Target, an ester cyclase from Actinomycetospora: MTEDIEEKARASVEAFNRGDWDAVRATLAPGYIYEETGTNERYEGPDAVIAALQDWKTAFPDATGEIVRIATCGETSILEIVWHGTHFGPIDTGAGVLPPSGRAGSFWAVMWQEWDDGLLVHERHHIDLLTMLANIGAVPAPA

Starting binder, a nanobody (VHH): DVQLQASGGGSVQAGGSLRLSCVASQNPSDFRSVGWYRQVPGSQRERVALIKHGVSIYAGSVEGRFTISRDNAKNSIYLQMNNLKPEDSAVYYCRAFDEELYWGQGTQVTVSS

A model of the two together, with the target as the first chain:
């Protein structure tokens, strides 16, 4: 059970890295809820979540998650990830647009994931949004 | 030169319905996303509903009550608003995004108790 969840969590990230949306969808429960901190985004259902992930791939077509650490407890998995990417596409900020900067960078994130019967039912993705924005020149870099 | 023209606002009692329409100068499917935002005086515009990648996405406060749709043949985007609440009172804006961001003129929705 625990090893099965860890394998599924790794496979889900690898599917995203490849842009294999059928494989990503296969991991998601029908009522899956995805949340991102920093951006304050919340999506319900596999279709909406995949659209949100595709937005990240629009902004960063080479977006790749490098899993640094996985911990599991019961039906919960926690992933420490470094996201790598190059800002080649526009970012919709709601009130405005960040045009592609061409800048490459990395930022840390943590995913808290809940599983049920081998399917992902909830994820809260804690994103270091300040670092991401600084990497692409949208805000000043920390000193 | 994208132009968006929103209409359909008005006054309604709580629990009522309104349908907003937005006519675009081109096929709505040409955009990365199309949708509706709203604004209360003194606040930032907030997302109400979007269509992106063929999927409708809603703010939590309107889920189950509002429905976004589009009619590509008529270059139109709609927002069906049911079971309206006083908290839904705002100026509503049609919005489209591709490489740039385009806004329609606002249409006022007023929901009285």
């Amino acid at each position: 059970m625990t090893e099965d969840i860890e394998e599924k969590a790794r496979a889900s990230v690898e599917a995203f890295n490849r842009g294999d949306w059928d494989a990503v969808r296969a991991t998601l429960a029908p009522g899956y809820i995805y949340e991102e901190t920093g951006t304050n985004e919340r999506y319900e259902g596999p279709d909406a979540v995949i659209a949100a992930l595709q937005d990240w791939k629009t902004a960063f077509p080479d977006a790749t998650g490098e899993i640094v650490r996985i911990a599991t407890c019961g039906e919960t998995s926690i992933l420490e990830i470094v996201w790598h990417g190059t800002h080649f596409g526009p970012i919709d900020t709601g009130a405005g647009v960040l045009p592609p900067s061409g800048r490459a960078g990395s930022f840390w994130a943590v995913m808290w994931q809940e599983w049920d019967d081998g399917l992902l039912v909830h994820e809260r993705h804690h994103i270091d949004l300040l670092t991401m924005l600084a990497n692409i020149g949208a805000v000043p870099a920390p000193a | 030169d994208v132009q968006l023209q929103a209409s359909g606002g008005g006054s309604v009692q709580a629990g009522g319905s309104l349908r907003l329409s937005c006519v675009a100068s081109q096929n709505p499917s040409d955009f990365r996303s199309v949708g509706w935002y709203r604004q209360v005086p003194g606040s930032q515009r907030e997302r109400v509903a979007l269509i992106k990648h063929g999927v409708s996405i809603y703010a939590g406060s309107v889920e189950g009550r509002f429905t976004i749709s589009r009619d590509n043949a008529k270059n139109s985007i709609y927002l069906q608003m049911n079971n309206l609440k006083p908290e839904d009172s705002a100026v509503y804006y049609c919005r489209a995004f591709d490489e740039e961001l385009y806004w329609g003129q606002g249409t006022q929705v007023t929901v009285s108790s």

The site spanned three neighbouring patches of the target: strand residues E41 and Y43, a helical face from D47 to T58, and a loop from P90 to V97. Numbering is sequential along each chain and follows no antibody scheme. All structures and outcomes here were computed, so real binding may differ.

Initially, the binder's CDR2 lay against the helix and Y43, while CDR3 met the loop, with binder R95 forming a salt bridge to target D92. From the framework, R47 paired with target E41 and Y37 rested on target G94.

## Design 1: V55I+L101D

Binder V55 lay against target D47 and A48, and binder L101 against target G96. Versus the running best, V55I+L101D was predicted to bind far worse. No reliable pose emerged. Aspartate may have suited the largely nonpolar end of the target loop poorly, but neither swap was isolated.

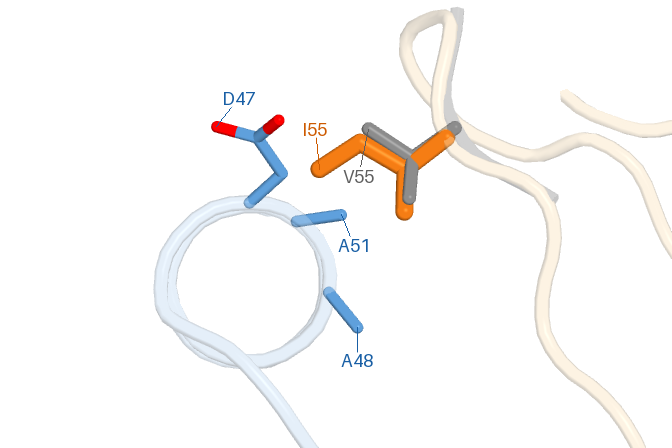
V55I overlaid on the earlier pose near target D47, A48 and A51, with the old side chain gray, the new orange and target residues blue. In every panel, a dashed line is a polar contact in that particular model; the description keeps to bonds found in a majority of the models.

## Design 2: K52Y+H53K

In CDR2, K52 formed a salt bridge with target D55, while H53 touched target A51 and hydrogen-bonded to Q54 and D55. Once K52Y+H53K was in the sequence, predicted affinity was far lower. The binder could not be placed confidently, suggesting that a lysine one position along could not replace those interactions.

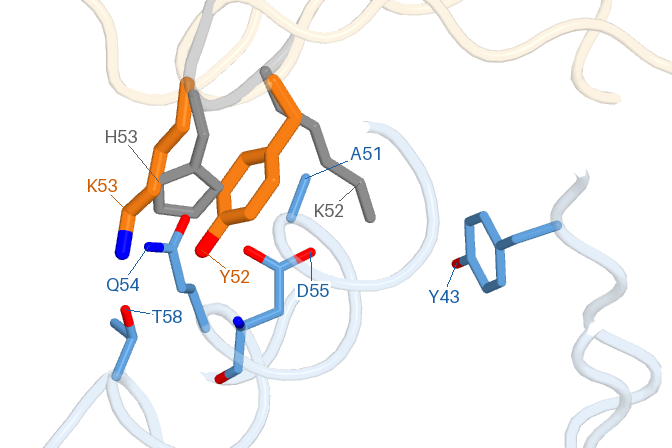
K52Y+H53K overlaid on the earlier pose near target Q54 and D55.

## Design 3: I57F+L101Y

Aromatic rings replaced binder I57, which contacted target Y43, and binder L101, beside target G96. In the model, I57F+L101Y made the nanobody bind far worse. Its position was uncertain, and either ring may have been too bulky.

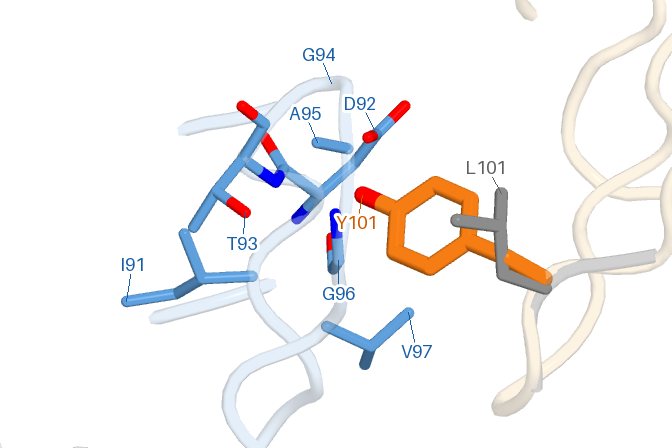
L101Y overlaid on the earlier pose near target I91 through V97.

## Design 4: V55P+E100D

Binder V55 rested on target D47 and A48, whereas E100 in CDR3 had no lasting contact. Predicted binding was greatly diminished by the pair. There was no dependable pose to inspect, though proline might have distorted the CDR2 backbone.

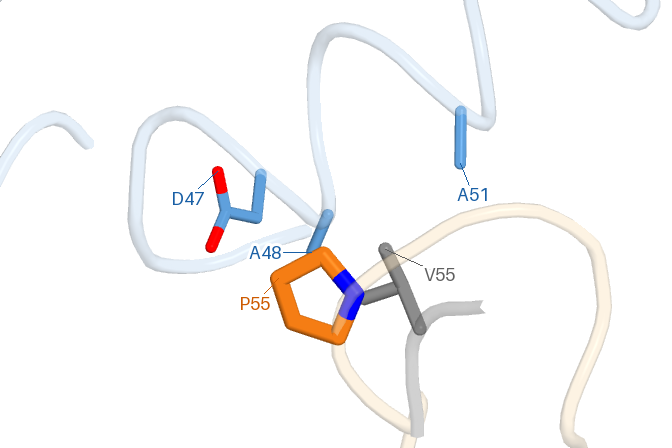
V55P overlaid on the earlier pose near target D47, A48 and A51.

## Design 5: I57Q

This swap put a neutral amide where binder I57 met target Y43. The variant's expected affinity stayed about level with the running best, and the swap was not kept. Q57 still lay against Y43, so that contact apparently did not require a purely hydrophobic side chain.

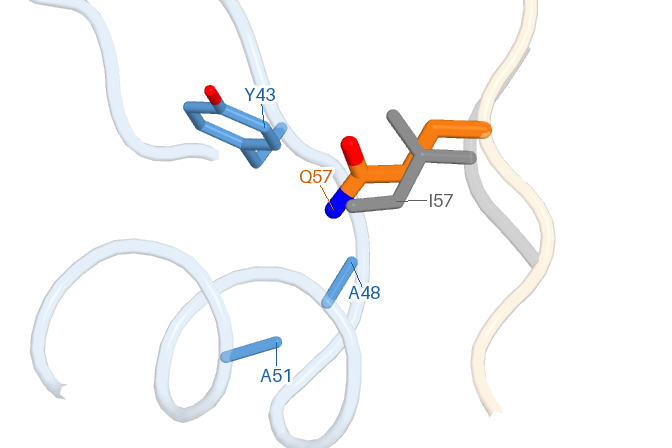
I57Q beside target Y43, A48 and A51.

## Design 6: V55I+I57K

Both swaps fell in CDR2, where V55 touched target D47 and A48 and I57 touched target Y43. Compared with the running best, the pair was predicted to bind worse. No trustworthy pose showed whether extra bulk or the new charge was responsible.

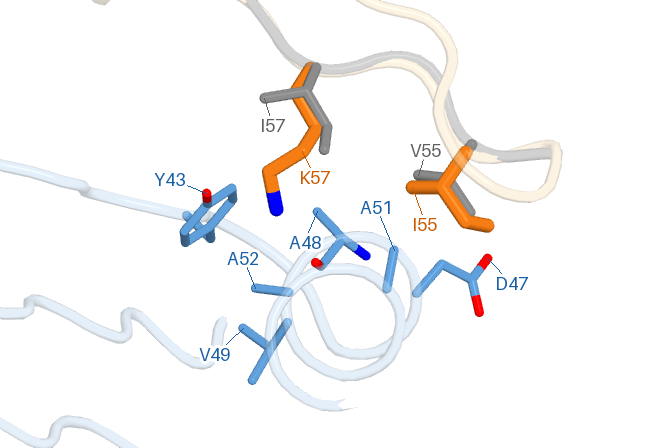
V55I+I57K overlaid on the earlier pose near target Y43, D47 and A48.

## Design 7: H53S+I57E

Binder H53 hydrogen-bonded to target Q54 and D55, and binder I57 leaned on target Y43. With H53S+I57E in place, computed affinity was much lower. The arrangement was unresolved. Serine may have been too short to reach the helix, or glutamate repelled by this acidic surface.

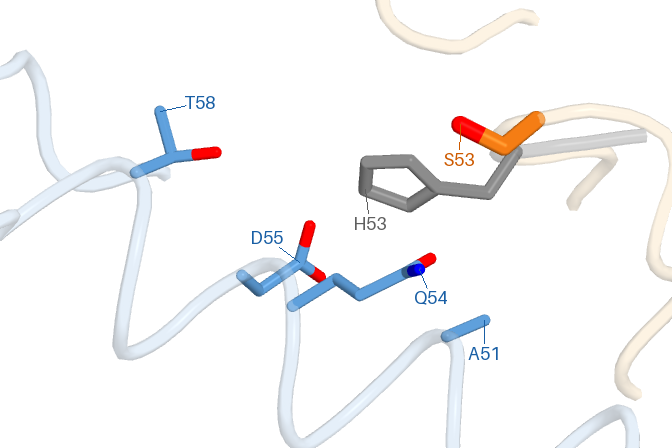
H53S overlaid on the earlier pose near target Q54 and D55.

## Design 8: L101F

Binder L101, the CDR3 contact with target G96, was changed alone. L101F made modelled binding far worse. The binder had no convincing placement. Glycine exposes its backbone to close contact, and a rigid ring plausibly fitted there less well than leucine.

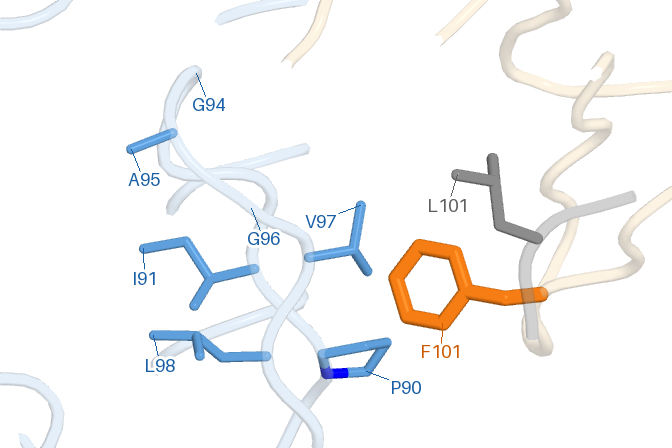
L101F beside target G94, A95, G96 and V97.

## Design 9: K52E

This swap reversed the charge of binder K52, the salt-bridge partner of target D55. Predicted binding was diminished by it. New contacts could not be read reliably, but replacing an attractive pair with two neighbouring carboxylates was the likely cause.

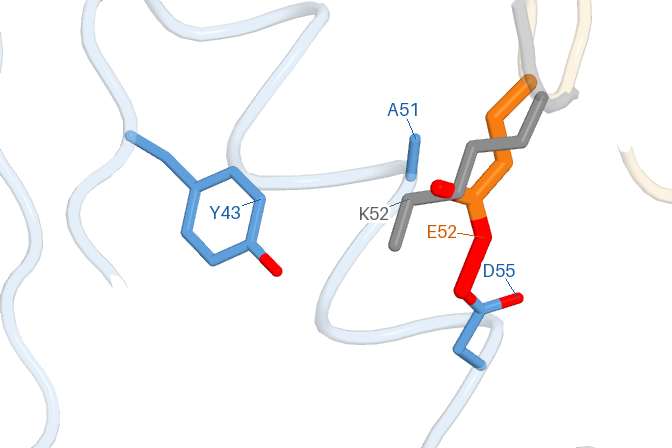
K52E beside target Y43, A51 and D55.

## Design 10: S33G+V55P

S33 in CDR1 only grazed target D92, while binder V55 sat against target D47 and A48. The variant's expected affinity sank far below the running best, still the starting nanobody. As in design 4, no clear pose formed. That cast suspicion on the shared proline, although glycine could also have loosened CDR1.

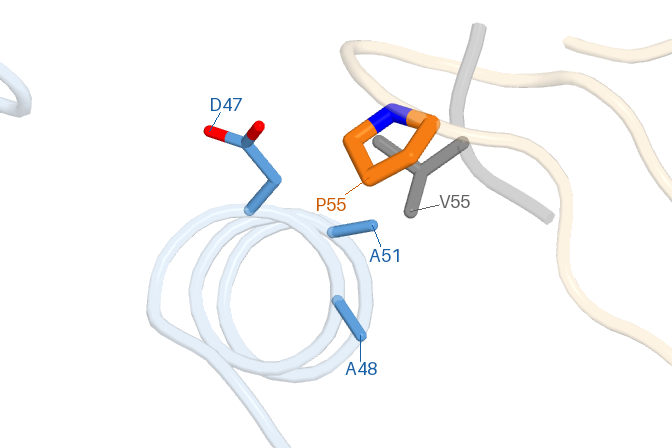
V55P beside target D47, A48 and A51.

## Design 11: R32Q+H53R

R32 in CDR1 brushed target T58 and P90, and binder H53 engaged target A51, Q54 and D55. Versus the running best, R32Q+H53R was predicted to bind far better, and both swaps were carried forward.

Binder Q32 now hydrogen-bonded to target D55. Binder R53 kept the packing against A51 and Q54, formed a salt bridge with D55 and hydrogen-bonded to target T58. Binder K52 also gained a hydrogen bond to target Y43. Surrounding the D55 carboxylate with two positive side chains and an amide probably helped, though the gain could not be assigned to either swap.

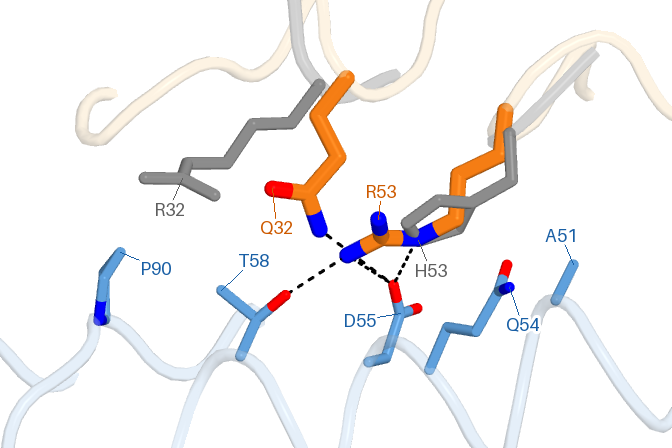
R32Q+H53R beside target A51, Q54, D55, T58 and P90.

## Design 12: V55I+E99L

Binder V55 touched target D47 and A48, and E99 in CDR3 lay on target P90. Once V55I+E99L was introduced, predicted affinity was lower. Both new side chains kept those partners, but binder Y37 lost its contact with target G94. Every design containing V55I had fared worse, hinting at limited room, but it was never tested alone.

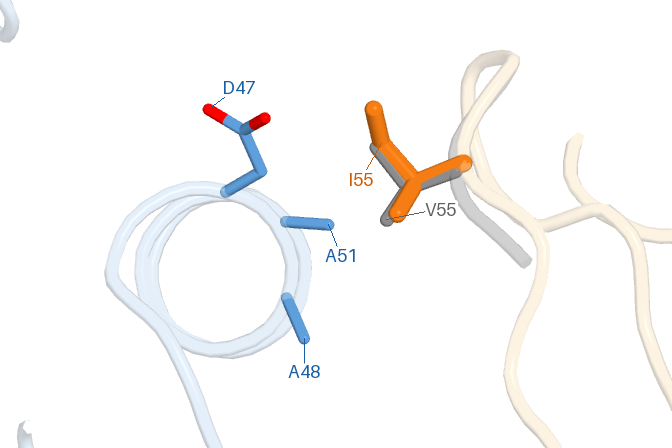
V55I beside target D47, A48 and A51.

## Design 13: Y58S+E99S

Y58 in CDR2 had no persistent target contact, and binder E99 rested on target P90. The two serines made the nanobody bind better in the model, and this became the running best.

S58 likewise had no stable partner, S99 only skimmed target P90 and V97, and binder K52 lost its hydrogen bond to target Y43. These contacts did not explain the gain. Removing a negative charge near an acidic target was one possible contribution.

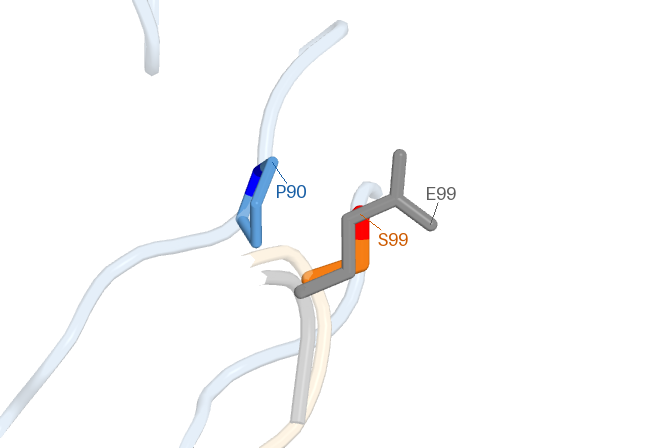
E99S beside target P90.

## Design 14: S56P

S56 in CDR2 made no regular contact with the target. Predicted binding was enhanced by S56P, which was kept. Proline made no such contact either, so it may have acted by stiffening the backbone between binder V55 and I57 in a useful shape.

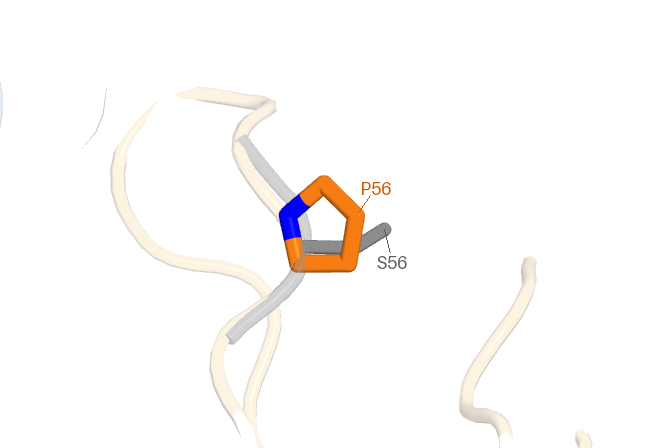
S56P, with no target residue close enough to draw.

## Design 15: L101I

By now binder L101 touched both G96 and V97 of the target. The L101I variant's expected affinity stayed roughly level with the running best, so leucine remained. Isoleucine held both contacts, suggesting that different branching was tolerated at the same size.

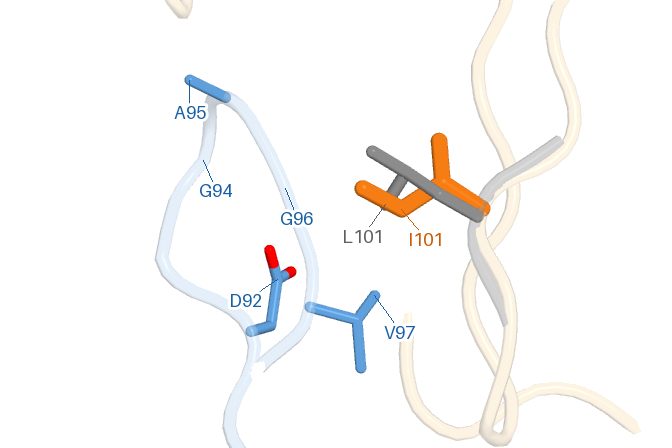
L101I beside target G96 and V97.

## Design 16: F97L+L101F

In CDR3, F97 lay against target P90, D92 and V97, and L101 against target G96 and V97. Relative to the running best, exchanging them was predicted to weaken binding greatly. No credible pose remained. L101F had been damaging alone and might have accounted for the loss, leaving the effect of F97L unknown.

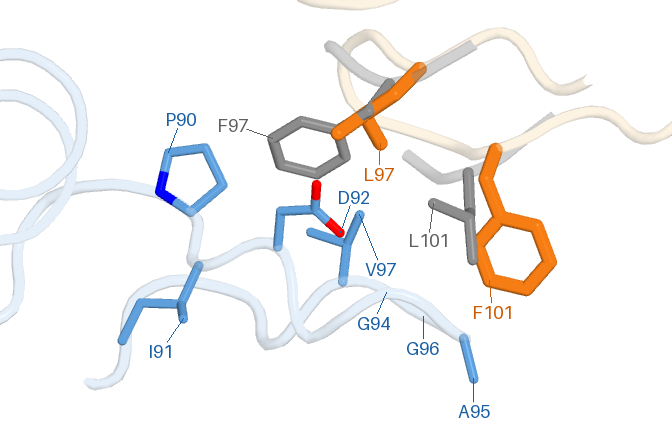
F97L+L101F beside target P90, D92, G96 and V97.

## Design 17: Q32R+K52R

Binder Q32 hydrogen-bonded to target D55, while binder K52 paired with its charge and touched target Y43 and A51. With both arginines in the sequence, computed affinity was lower, and neither was kept.

R32 lay on target T58 without the bond to D55. R52 retained the salt bridge, hydrogen-bonded to target Y43 and touched A51 and A52, and binder Y37 gained contact with target G94. Losing the amide's bond or crowding positive charges may have outweighed these additions.

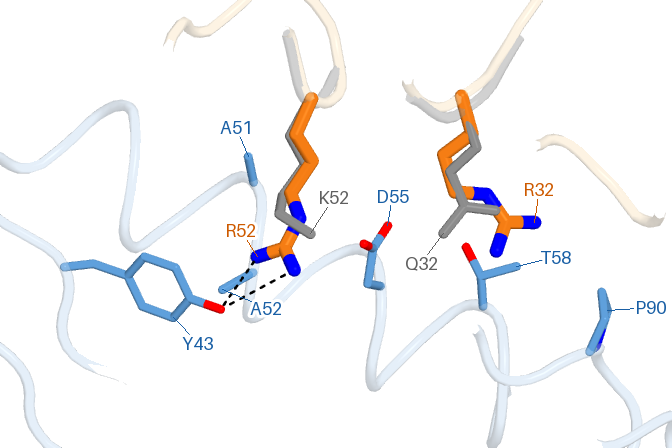
Q32R+K52R beside target Y43, A51, A52, D55 and T58.

## The final binder and the target's preferences

Design 14 was the best overall. It carried R32Q+H53R+S56P+Y58S+E99S, had a confidently modelled interface and was predicted to bind far better than the start.

Final sequence: DVQLQASGGGSVQAGGSLRLSCVASQNPSDFQSVGWYRQVPGSQRERVALIKRGVPISAGSVEGRFTISRDNAKNSIYLQMNNLKPEDSAVYYCRAFDSELYWGQGTQVTVSS

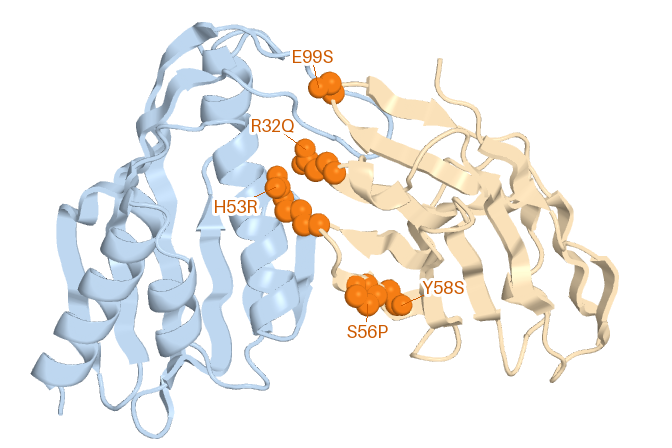
The final complex, with the target pale blue, the binder pale orange and side chains changed from the start as orange spheres.

The predictions favored a polar cluster around target D55: a neutral amide at binder position 32, lysine at 52 and arginine at 53. Nearby, they favored compact binder V55 against target D47 and A48, and an uncharged isoleucine or glutamine at 57 against target Y43. Proline at binder 56 and the serine pair at 58 and 99 helped with little direct contact.

At the target loop, the preferred binder kept aromatic F97 over P90, D92 and V97, with leucine or isoleucine serving about equally at 101. The salt bridges from binder R47 to target E41 and from binder R95 to target D92 were present at both start and finish, but were never probed.

The clearest things to avoid in the binder were a negative charge at 52 and phenylalanine at 101. The predictions also cautioned against isoleucine or proline at 55, charged or aromatic residues at 57, and aspartate or tyrosine at 101, though that evidence came only from paired swaps.